Student: The target is a bacterial methylated-DNA--[protein]-cysteine S-methyltransferase.

Target sequence: MPAHDVILTAPMCRLGASFTGGALTRLDFLPLDTPVSTQLDARARQLARELDAYWQNPAHPIDVLFVPQGTPFQLRVWRTLMAIPAGQQTTYGTLAKLLGTAPRAVGQACGANPLPILIPCHRVVAASGLGGFMHSSSGAPLDVKTWLLAHERRAD

Starting minibinder: MSKLDEQIEALEEFDEEETEEVKKEIAEISGLPIEHALALSFYRELGDTKNYNALKKLLIEEVKKQ

Predicted structure:
């Protein structure tokens, strides 16, 4: 697998970040025992500062230049997610109705999100539970989703 | 005036239509690589002028390096 440009800390995992030029293009959840980077360039320092502020205050709007790469439909879904505030949730069905599409298509686009946290796909849940996260329906990815939702319930 | 500046200007002048297919067609008409046009459109439609301008500046700088 390609290496990340930098590996940062988070309370529940490690975060692998990949940049193209000056823009963040990918963020991945990694195991807690993943070695963290010791040298950060300016892009990585900005990301780390914004994430730290978000860990301290779930309502902090993370101000980092990112470029999500995807199909026009995926980008439309991801842009719509950006309107969901921390501490709020919607369902795949509600979002699909808003977008004029099917809940499965929304779910697939959410699972393909290259920049979780920044594009808040964790704020979309199933009518009967959490639903999936990052193309998973169980396991460690759902633990991250649970953590993020619990964290954001403290948003002012 | 650079070719990239003209391509971005053409995209900025387009009257916004709703479908993904229309946005793809606009990118092709403007001459921008589709991923650049889609990324600029992403920030413009969010109303995020700061990151829209930062991305535009980044794209111009990348062209100069080639």
């Amino acid at each position: 697998m390609p290496a990340h440009d930098v590996i940062l800390t988070a309370p529940m995992c490690r975060l692998g970040a990949s940049f193209t030029g000056g823009a963040l293009t990918r963020l991945d959840f990694l195991p807690l025992d993943t070695p963290v980077s010791t040298q950060l360039d300016a892009r990585a320092r900005q990301l780390a500062r914004e994430l730290d502020a978000y860990w301290q205050n779930p309502a902090h709007p993370i101000d980092v230049l990112f470029v999500p790469q995807g199909t026009p439909f995926q980008l439309r879904v991801w842009r719509t997610l950006m309107a969901i505030p921390a501490g709020q949730q919607t369902t795949y069905g509600t979002l699909a109705k808003l977008l004029g599409t099917a809940p499965r298509a929304v779910g697939q686009a959410c699972g393909a999100n290259p920049l979780p946290i920044l594009i808040p796909c964790h704020r979309v849940v199933a009518a009967s539970g959490l639903g999936g996260f990052m193309h998973s329906s169980s396991g460690a990815p759902l633990d991250v989703k649970t953590w993020l939702l619990a964290h954001e319930r403290r948003a002012d | 005036m650079s070719k990239l500046d003209e391509q971005i200007e053409a995209l900025e002048e387009f009257d916004e239509e709703e479908t993904e297919e229309v946005k793809k067609e606009i990118a092709e008409i403007s001459g921008l690589p589709i991923e650049h046009a889609l990324a600029l459109s992403f920030y413009r439609e969010l109303g995020d002028t700061k990151n829209y301008n930062a991305l535009k500046k980044l794209l111009i700088e990348e062209v100069k390096k080639q």

Tutor: Every structure and outcome here comes from computational prediction, with no experimental confirmation.

Student: The first step combines binder edits F42V, E45V and K50R. F42 rests against the target's F66, P68, W78 and R79, while E45 and K50 form salt bridges with target R79 and D63, respectively. Would ordering this variant give me a better predicted binder?

Tutor: No, a far worse one, with no reliable bound pose. Valine may be too small to replace the ring, and it cannot form a salt bridge, but the edits' effects are not separable.

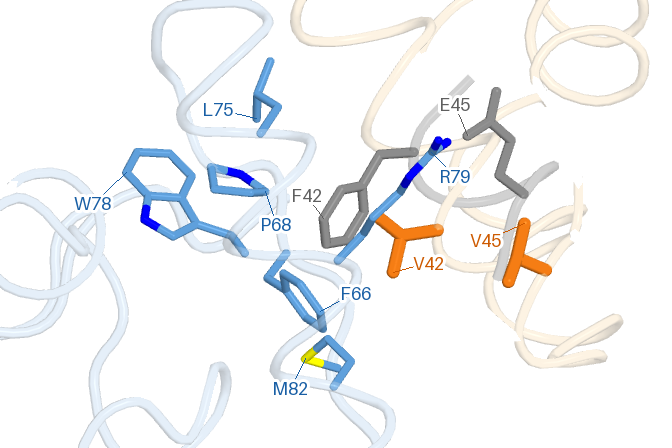
F42V and E45V near target F66, P68, W78 and R79, with old side chains gray, new ones orange and target residues blue. Here and below, any dashes link polar atoms that lie close in one sampled model; some don't hold up in repeat predictions, and the text doesn't count them.

Student: Is E45K, reversing the charge that pairs with target R79, predicted to improve on the incumbent, our best design so far?

Tutor: No, it is roughly equal, so we keep the starting design. The pose shifts, and K45 still touches R79 despite their like charges. Perhaps that shift offsets the lost salt bridge.

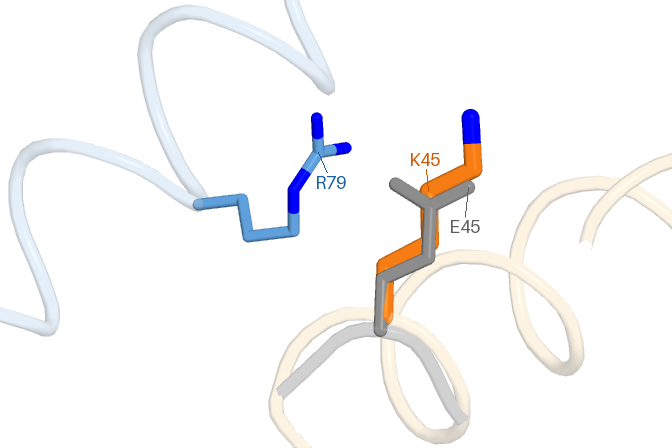
E45K beside target R79.

Student: Binder Y43 touches target L65 and F66 and hydrogen-bonds to the F66 backbone. What consequence does Y43F have for binding?

Tutor: Predicted binding becomes weaker, and the pose is uncertain. Phenylalanine keeps the ring but lacks the hydroxyl, which suggests that the hydrogen bond helps position the binder.

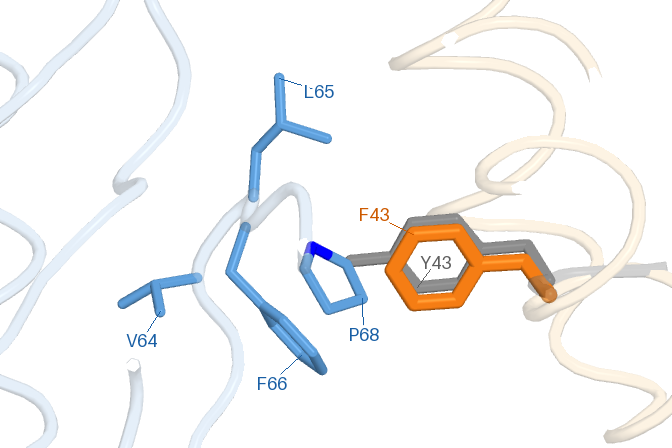
Y43F near target V64, L65, F66 and P68.

Student: Suppose we combine Y43F with T19D, in a binder loop without steady target contact, and F42Y, at the ring against target W78 and its neighbours. Should we expect improvement?

Tutor: No, expect a steep decline, with no dependable pose. Y43F already hurts alone. An extra hydroxyl at position 42 may be hard to accommodate, though T19D could also contribute.

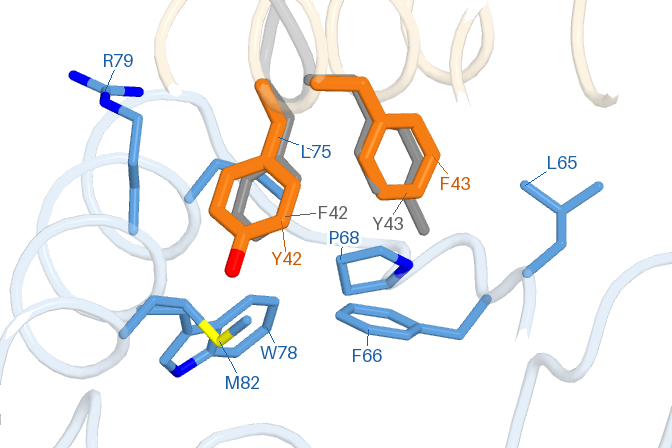
F42Y and Y43F laid onto the earlier design's pose, near target L65, F66, W78 and R79.

Student: Binder L58, on helix 4, lies against target G22. Which direction does binding move with L58K?

Tutor: Downward, in the prediction, and the binder's placement becomes unclear. Glycine leaves backbone exposed for leucine to cover, and a charged lysine probably suits such close packing poorly.

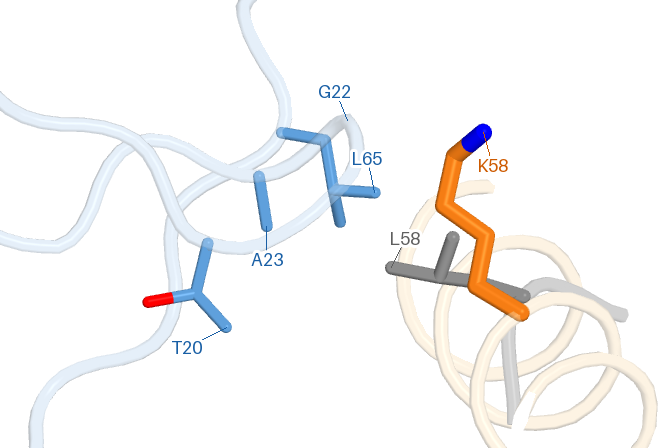
L58K near target T20, G22, A23 and L65.

Student: Next come E20Q, A39M and F42H. Binder E20 has no stable target contact, A39 grazes target V67, and F42 meets target F66, P68, W78 and R79. Would ordering this give me a better binder?

Tutor: No, it is predicted to be much worse, without a trustworthy pose. Histidine is more polar than phenylalanine, and methionine might crowd V67, but neither explanation is tested alone.

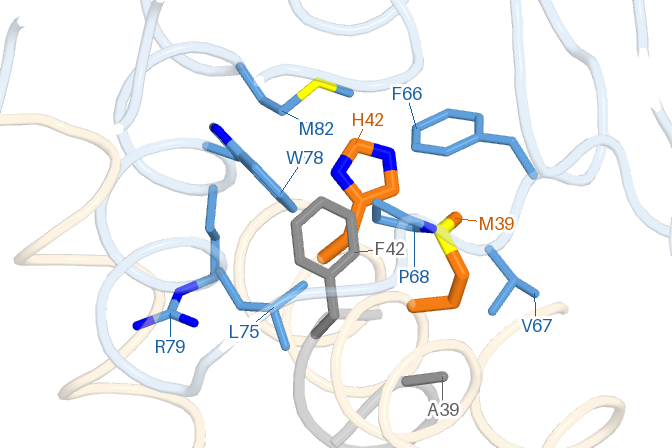
F42H and A39M laid onto the earlier design's pose, near target F66, V67, W78 and R79.

Student: Is L58A, shortening the leucine against target G22, predicted to improve on the incumbent?

Tutor: No, it is a step backward, again with an uncertain pose. Since alanine and lysine both lose, charge cannot be the whole explanation. The position seems to need leucine's nonpolar bulk.

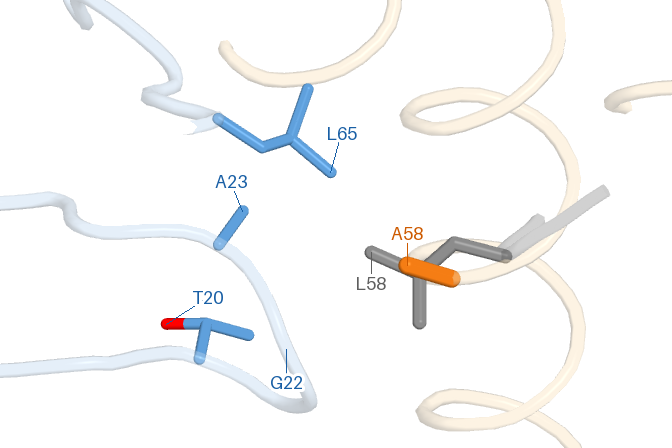
L58A near target T20, G22, A23 and L65.

Student: Binder H36, on helix 3, makes no steady contact with the target. What does H36F do to binding?

Tutor: Predicted binding becomes stronger, and H36F joins the incumbent. F36 settles against target T20, A23, T25 and V67, whose methyl groups likely welcome a nonpolar ring. Elsewhere, binder E35 gains contact with target Q69, while binder Y43 stops packing against target F66.

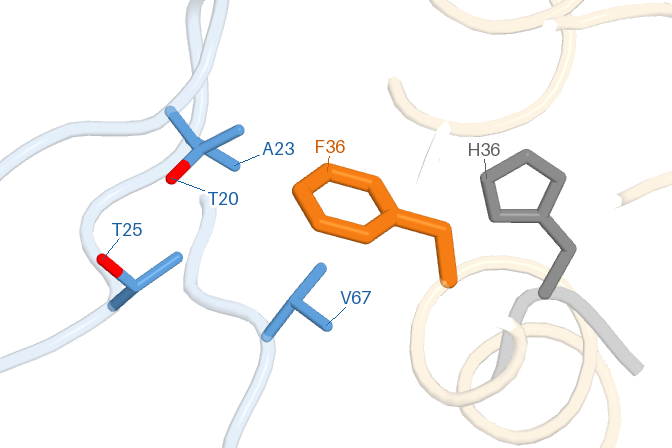
H36F near target T20, A23, T25 and V67.

Student: In this incumbent, N51 on helix 4 hydrogen-bonds to target D63 and touches target L65. If we introduce N51Q, should we expect improvement?

Tutor: Yes, improvement is expected, and we carry N51Q forward. Q51 has the same partners, so the contacts do not explain the gain. Its extra methylene may allow a more comfortable hydrogen-bond geometry.

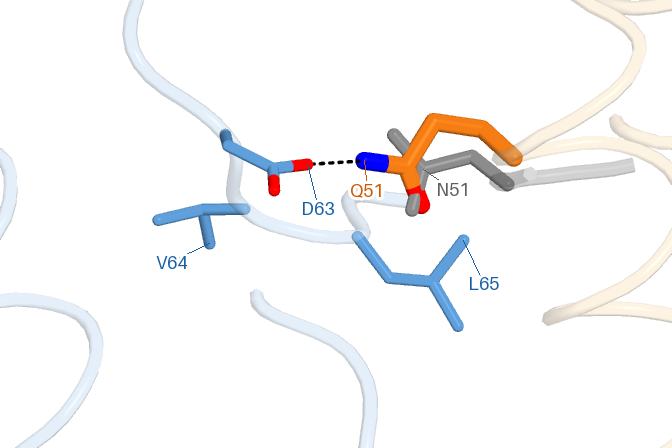
N51Q beside target D63, V64 and L65.

Student: Binder F42 now touches target F66, W78 and R79, binder Q51 bonds to target D63, and binder L55 brushes target L65 and V67. Which way does binding move with F42L, Q51F and L55V?

Tutor: Sharply downward, by prediction, with no convincing pose. The variant gives up the ring at 42 and the hydrogen-bonding amide at 51, and valine is less suited to a helix than leucine. Any of these could matter.

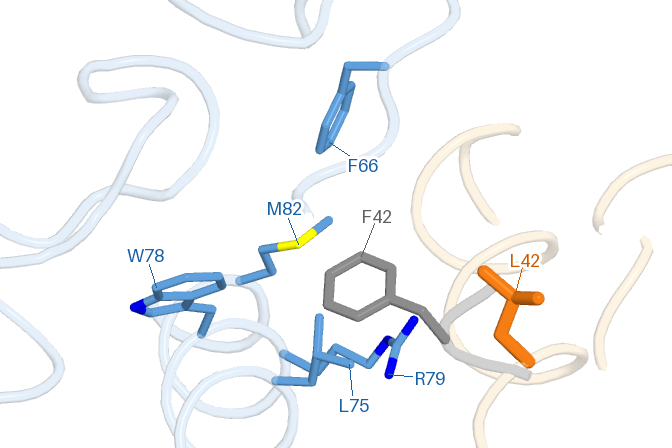
F42L near target F66, L75, W78, R79 and M82.

Student: Binder E35 leans on target Q69. Would ordering E35S give me a better binder than I have now?

Tutor: No, an equivalent one is predicted, so the incumbent stays. Serine also touches Q69, suggesting that this contact needs neither glutamate's charge nor its length.

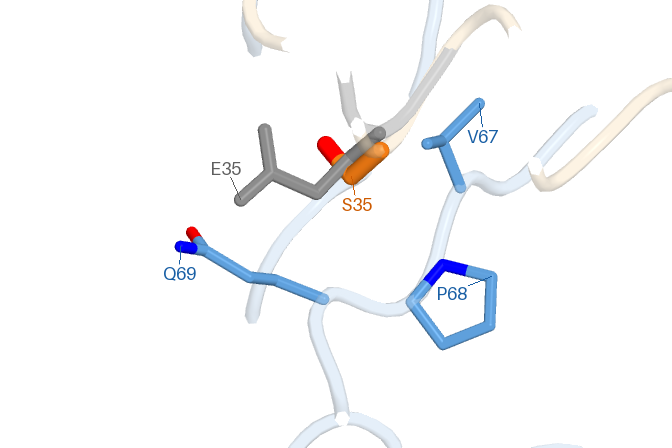
E35S near target V67, P68 and Q69.

Student: Now take E35S with Q7M and L38D. Binder Q7, on helix 1, has no lasting target contact, and L38, on helix 3, rests on target L75. Is this predicted to improve on the incumbent?

Tutor: Yes, a large improvement, and all three edits are kept. M7 still has no steady partner, S35 retains target Q69, and D38 only skims L75. These contacts do not explain the gain. E35S is neutral alone, so Q7M, L38D or some combination is presumably responsible.

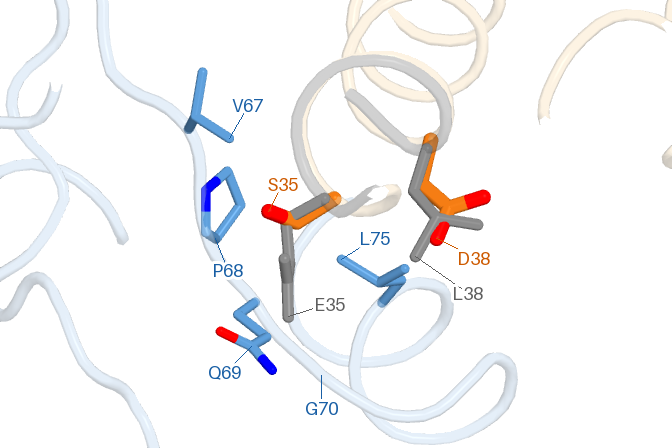
E35S and L38D near target Q69, G70 and L75.

Student: Binder L32, in a loop, grazes target T20, binder D38 skims target L75, and binder L46 touches target R79 and M82. What consequence do L32M, D38M and L46F have together?

Tutor: Modelled binding becomes much weaker. M32 packs against T20, M38 meets target P72 and L75, and new hydrogen bonds reach target Q69 and the V64 backbone. However, F46 loses M82, binder F42 loses target P68 and W78, and binder L58 loses target A23. Those losses may outweigh the additions, though no single edit can be blamed.

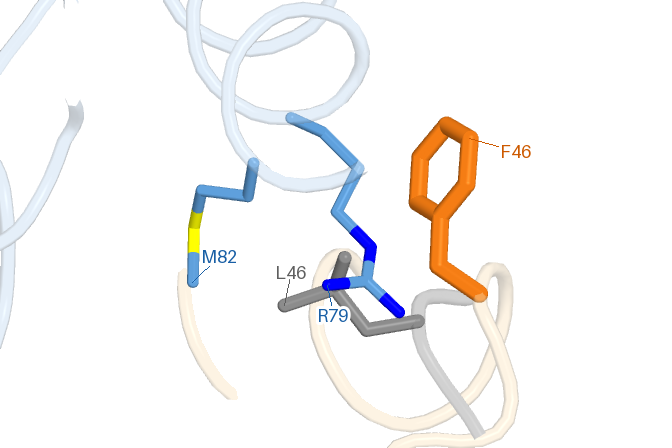
L46F beside target R79 and M82.

Student: Binder E45 still forms its salt bridge with target R79. If we introduce E45K into the present incumbent, should we expect improvement?

Tutor: No, expect a decline. K45 lies against the positive R79, binder D38 packs onto target L75, and binder L58 loses target A23 and L65. Repulsion is a plausible cause, but this edit is neutral in the starting design, so its cost apparently depends on the surrounding sequence and pose.

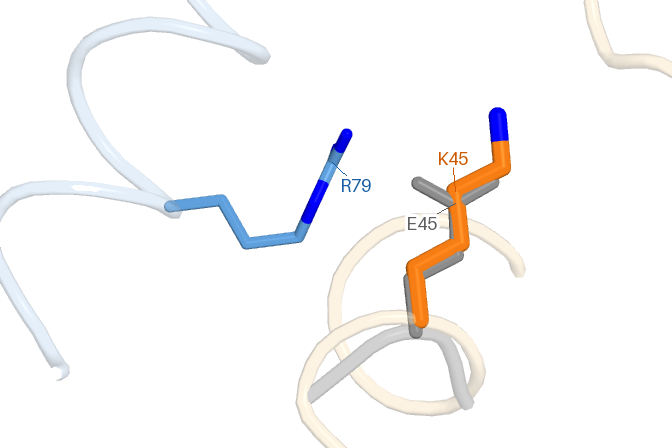
E45K next to target R79.

Student: Binder S35 touches target Q69. Which direction does binding move with S35A?

Tutor: Predicted binding stays about flat, and we keep serine. Alanine preserves the contact, so the hydroxyl seems dispensable.

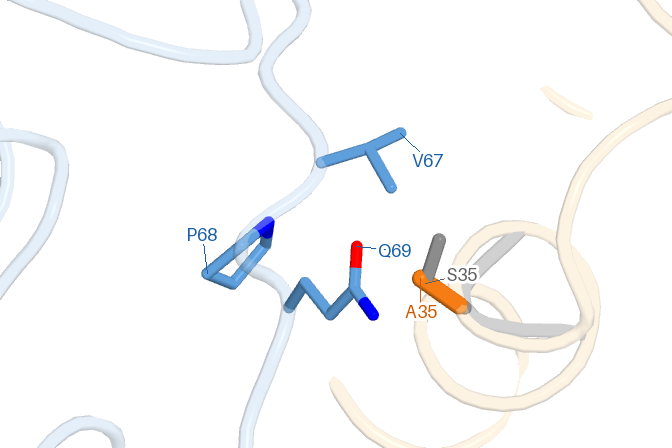
S35A near target V67, P68 and Q69.

Student: Binder L55 makes only light contact with target L65 and V67. Would ordering L55M give me a better binder?

Tutor: No, a worse one is predicted. M55 packs against V67, and binder D38 and A54 gain packing with target L75 and L65, respectively, but binder L58 loses L65. The longer side chain may nudge helix 4 out of a better arrangement.

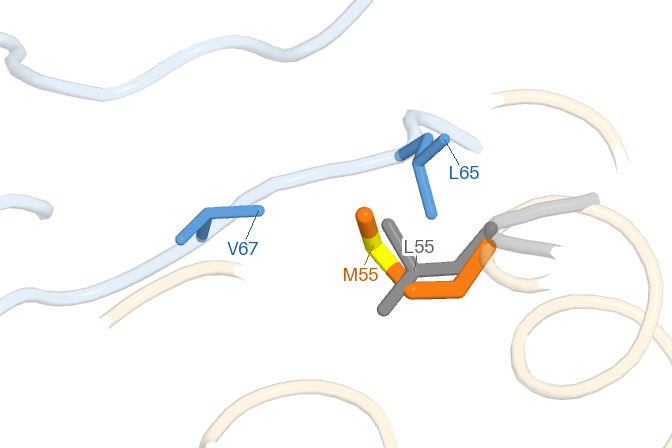
L55M beside target L65 and V67.

Student: Which design is best overall?

Tutor: The incumbent carrying Q7M, E35S, H36F, L38D and N51Q. It is predicted to bind far better than the starting design, with a confidently modelled interface.

Final sequence: MSKLDEMIEALEEFDEEETEEVKKEIAEISGLPISFADALSFYRELGDTKQYNALKKLLIEEVKKQ

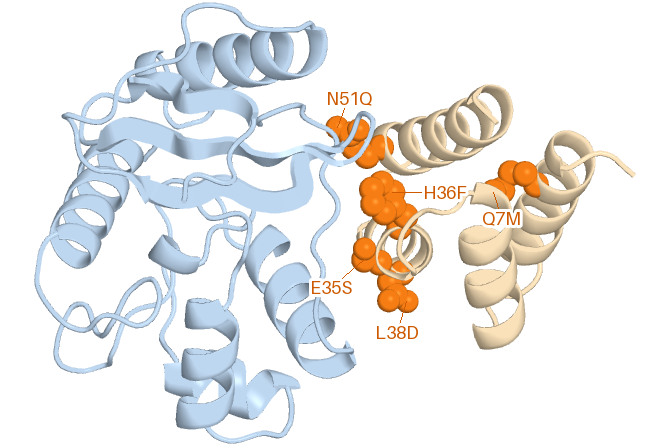
The whole final complex, with the target pale blue, the binder pale orange and side chains that differ from the start as orange spheres.

Student: What does this target want from a binder?

Tutor: The predictions favor nonpolar packing from binder helices 3 and 4, supported by specific polar contacts. On helix 3, that means phenylalanine at 36 against target T20, A23 and V67, and tyrosine at 43 to reach the target's F66 backbone. They also favor keeping F42 against target F66, P68, W78 and R79, small A39 by target V67, and L46 against target R79 and M82, although these three change only alongside other edits.

On helix 4, they favor glutamine at 51 for target D63 and leucine at 58 for target G22, A23 and L65. The best design retains salt bridges from binder E45 to target R79 and from binder K50 to target D63, the latter never tested alone. Binder position 35 tolerates glutamate, serine or alanine, while M7 and D38 are supported only as part of a combination.

In the binder, the predictions argue against replacing F42, removing the Y43 hydroxyl, shrinking or charging L58, putting methionine at 55, or placing lysine at 45 in the final design. Extra contacts appear to be a poor trade when they disturb the packing of F42 or L58.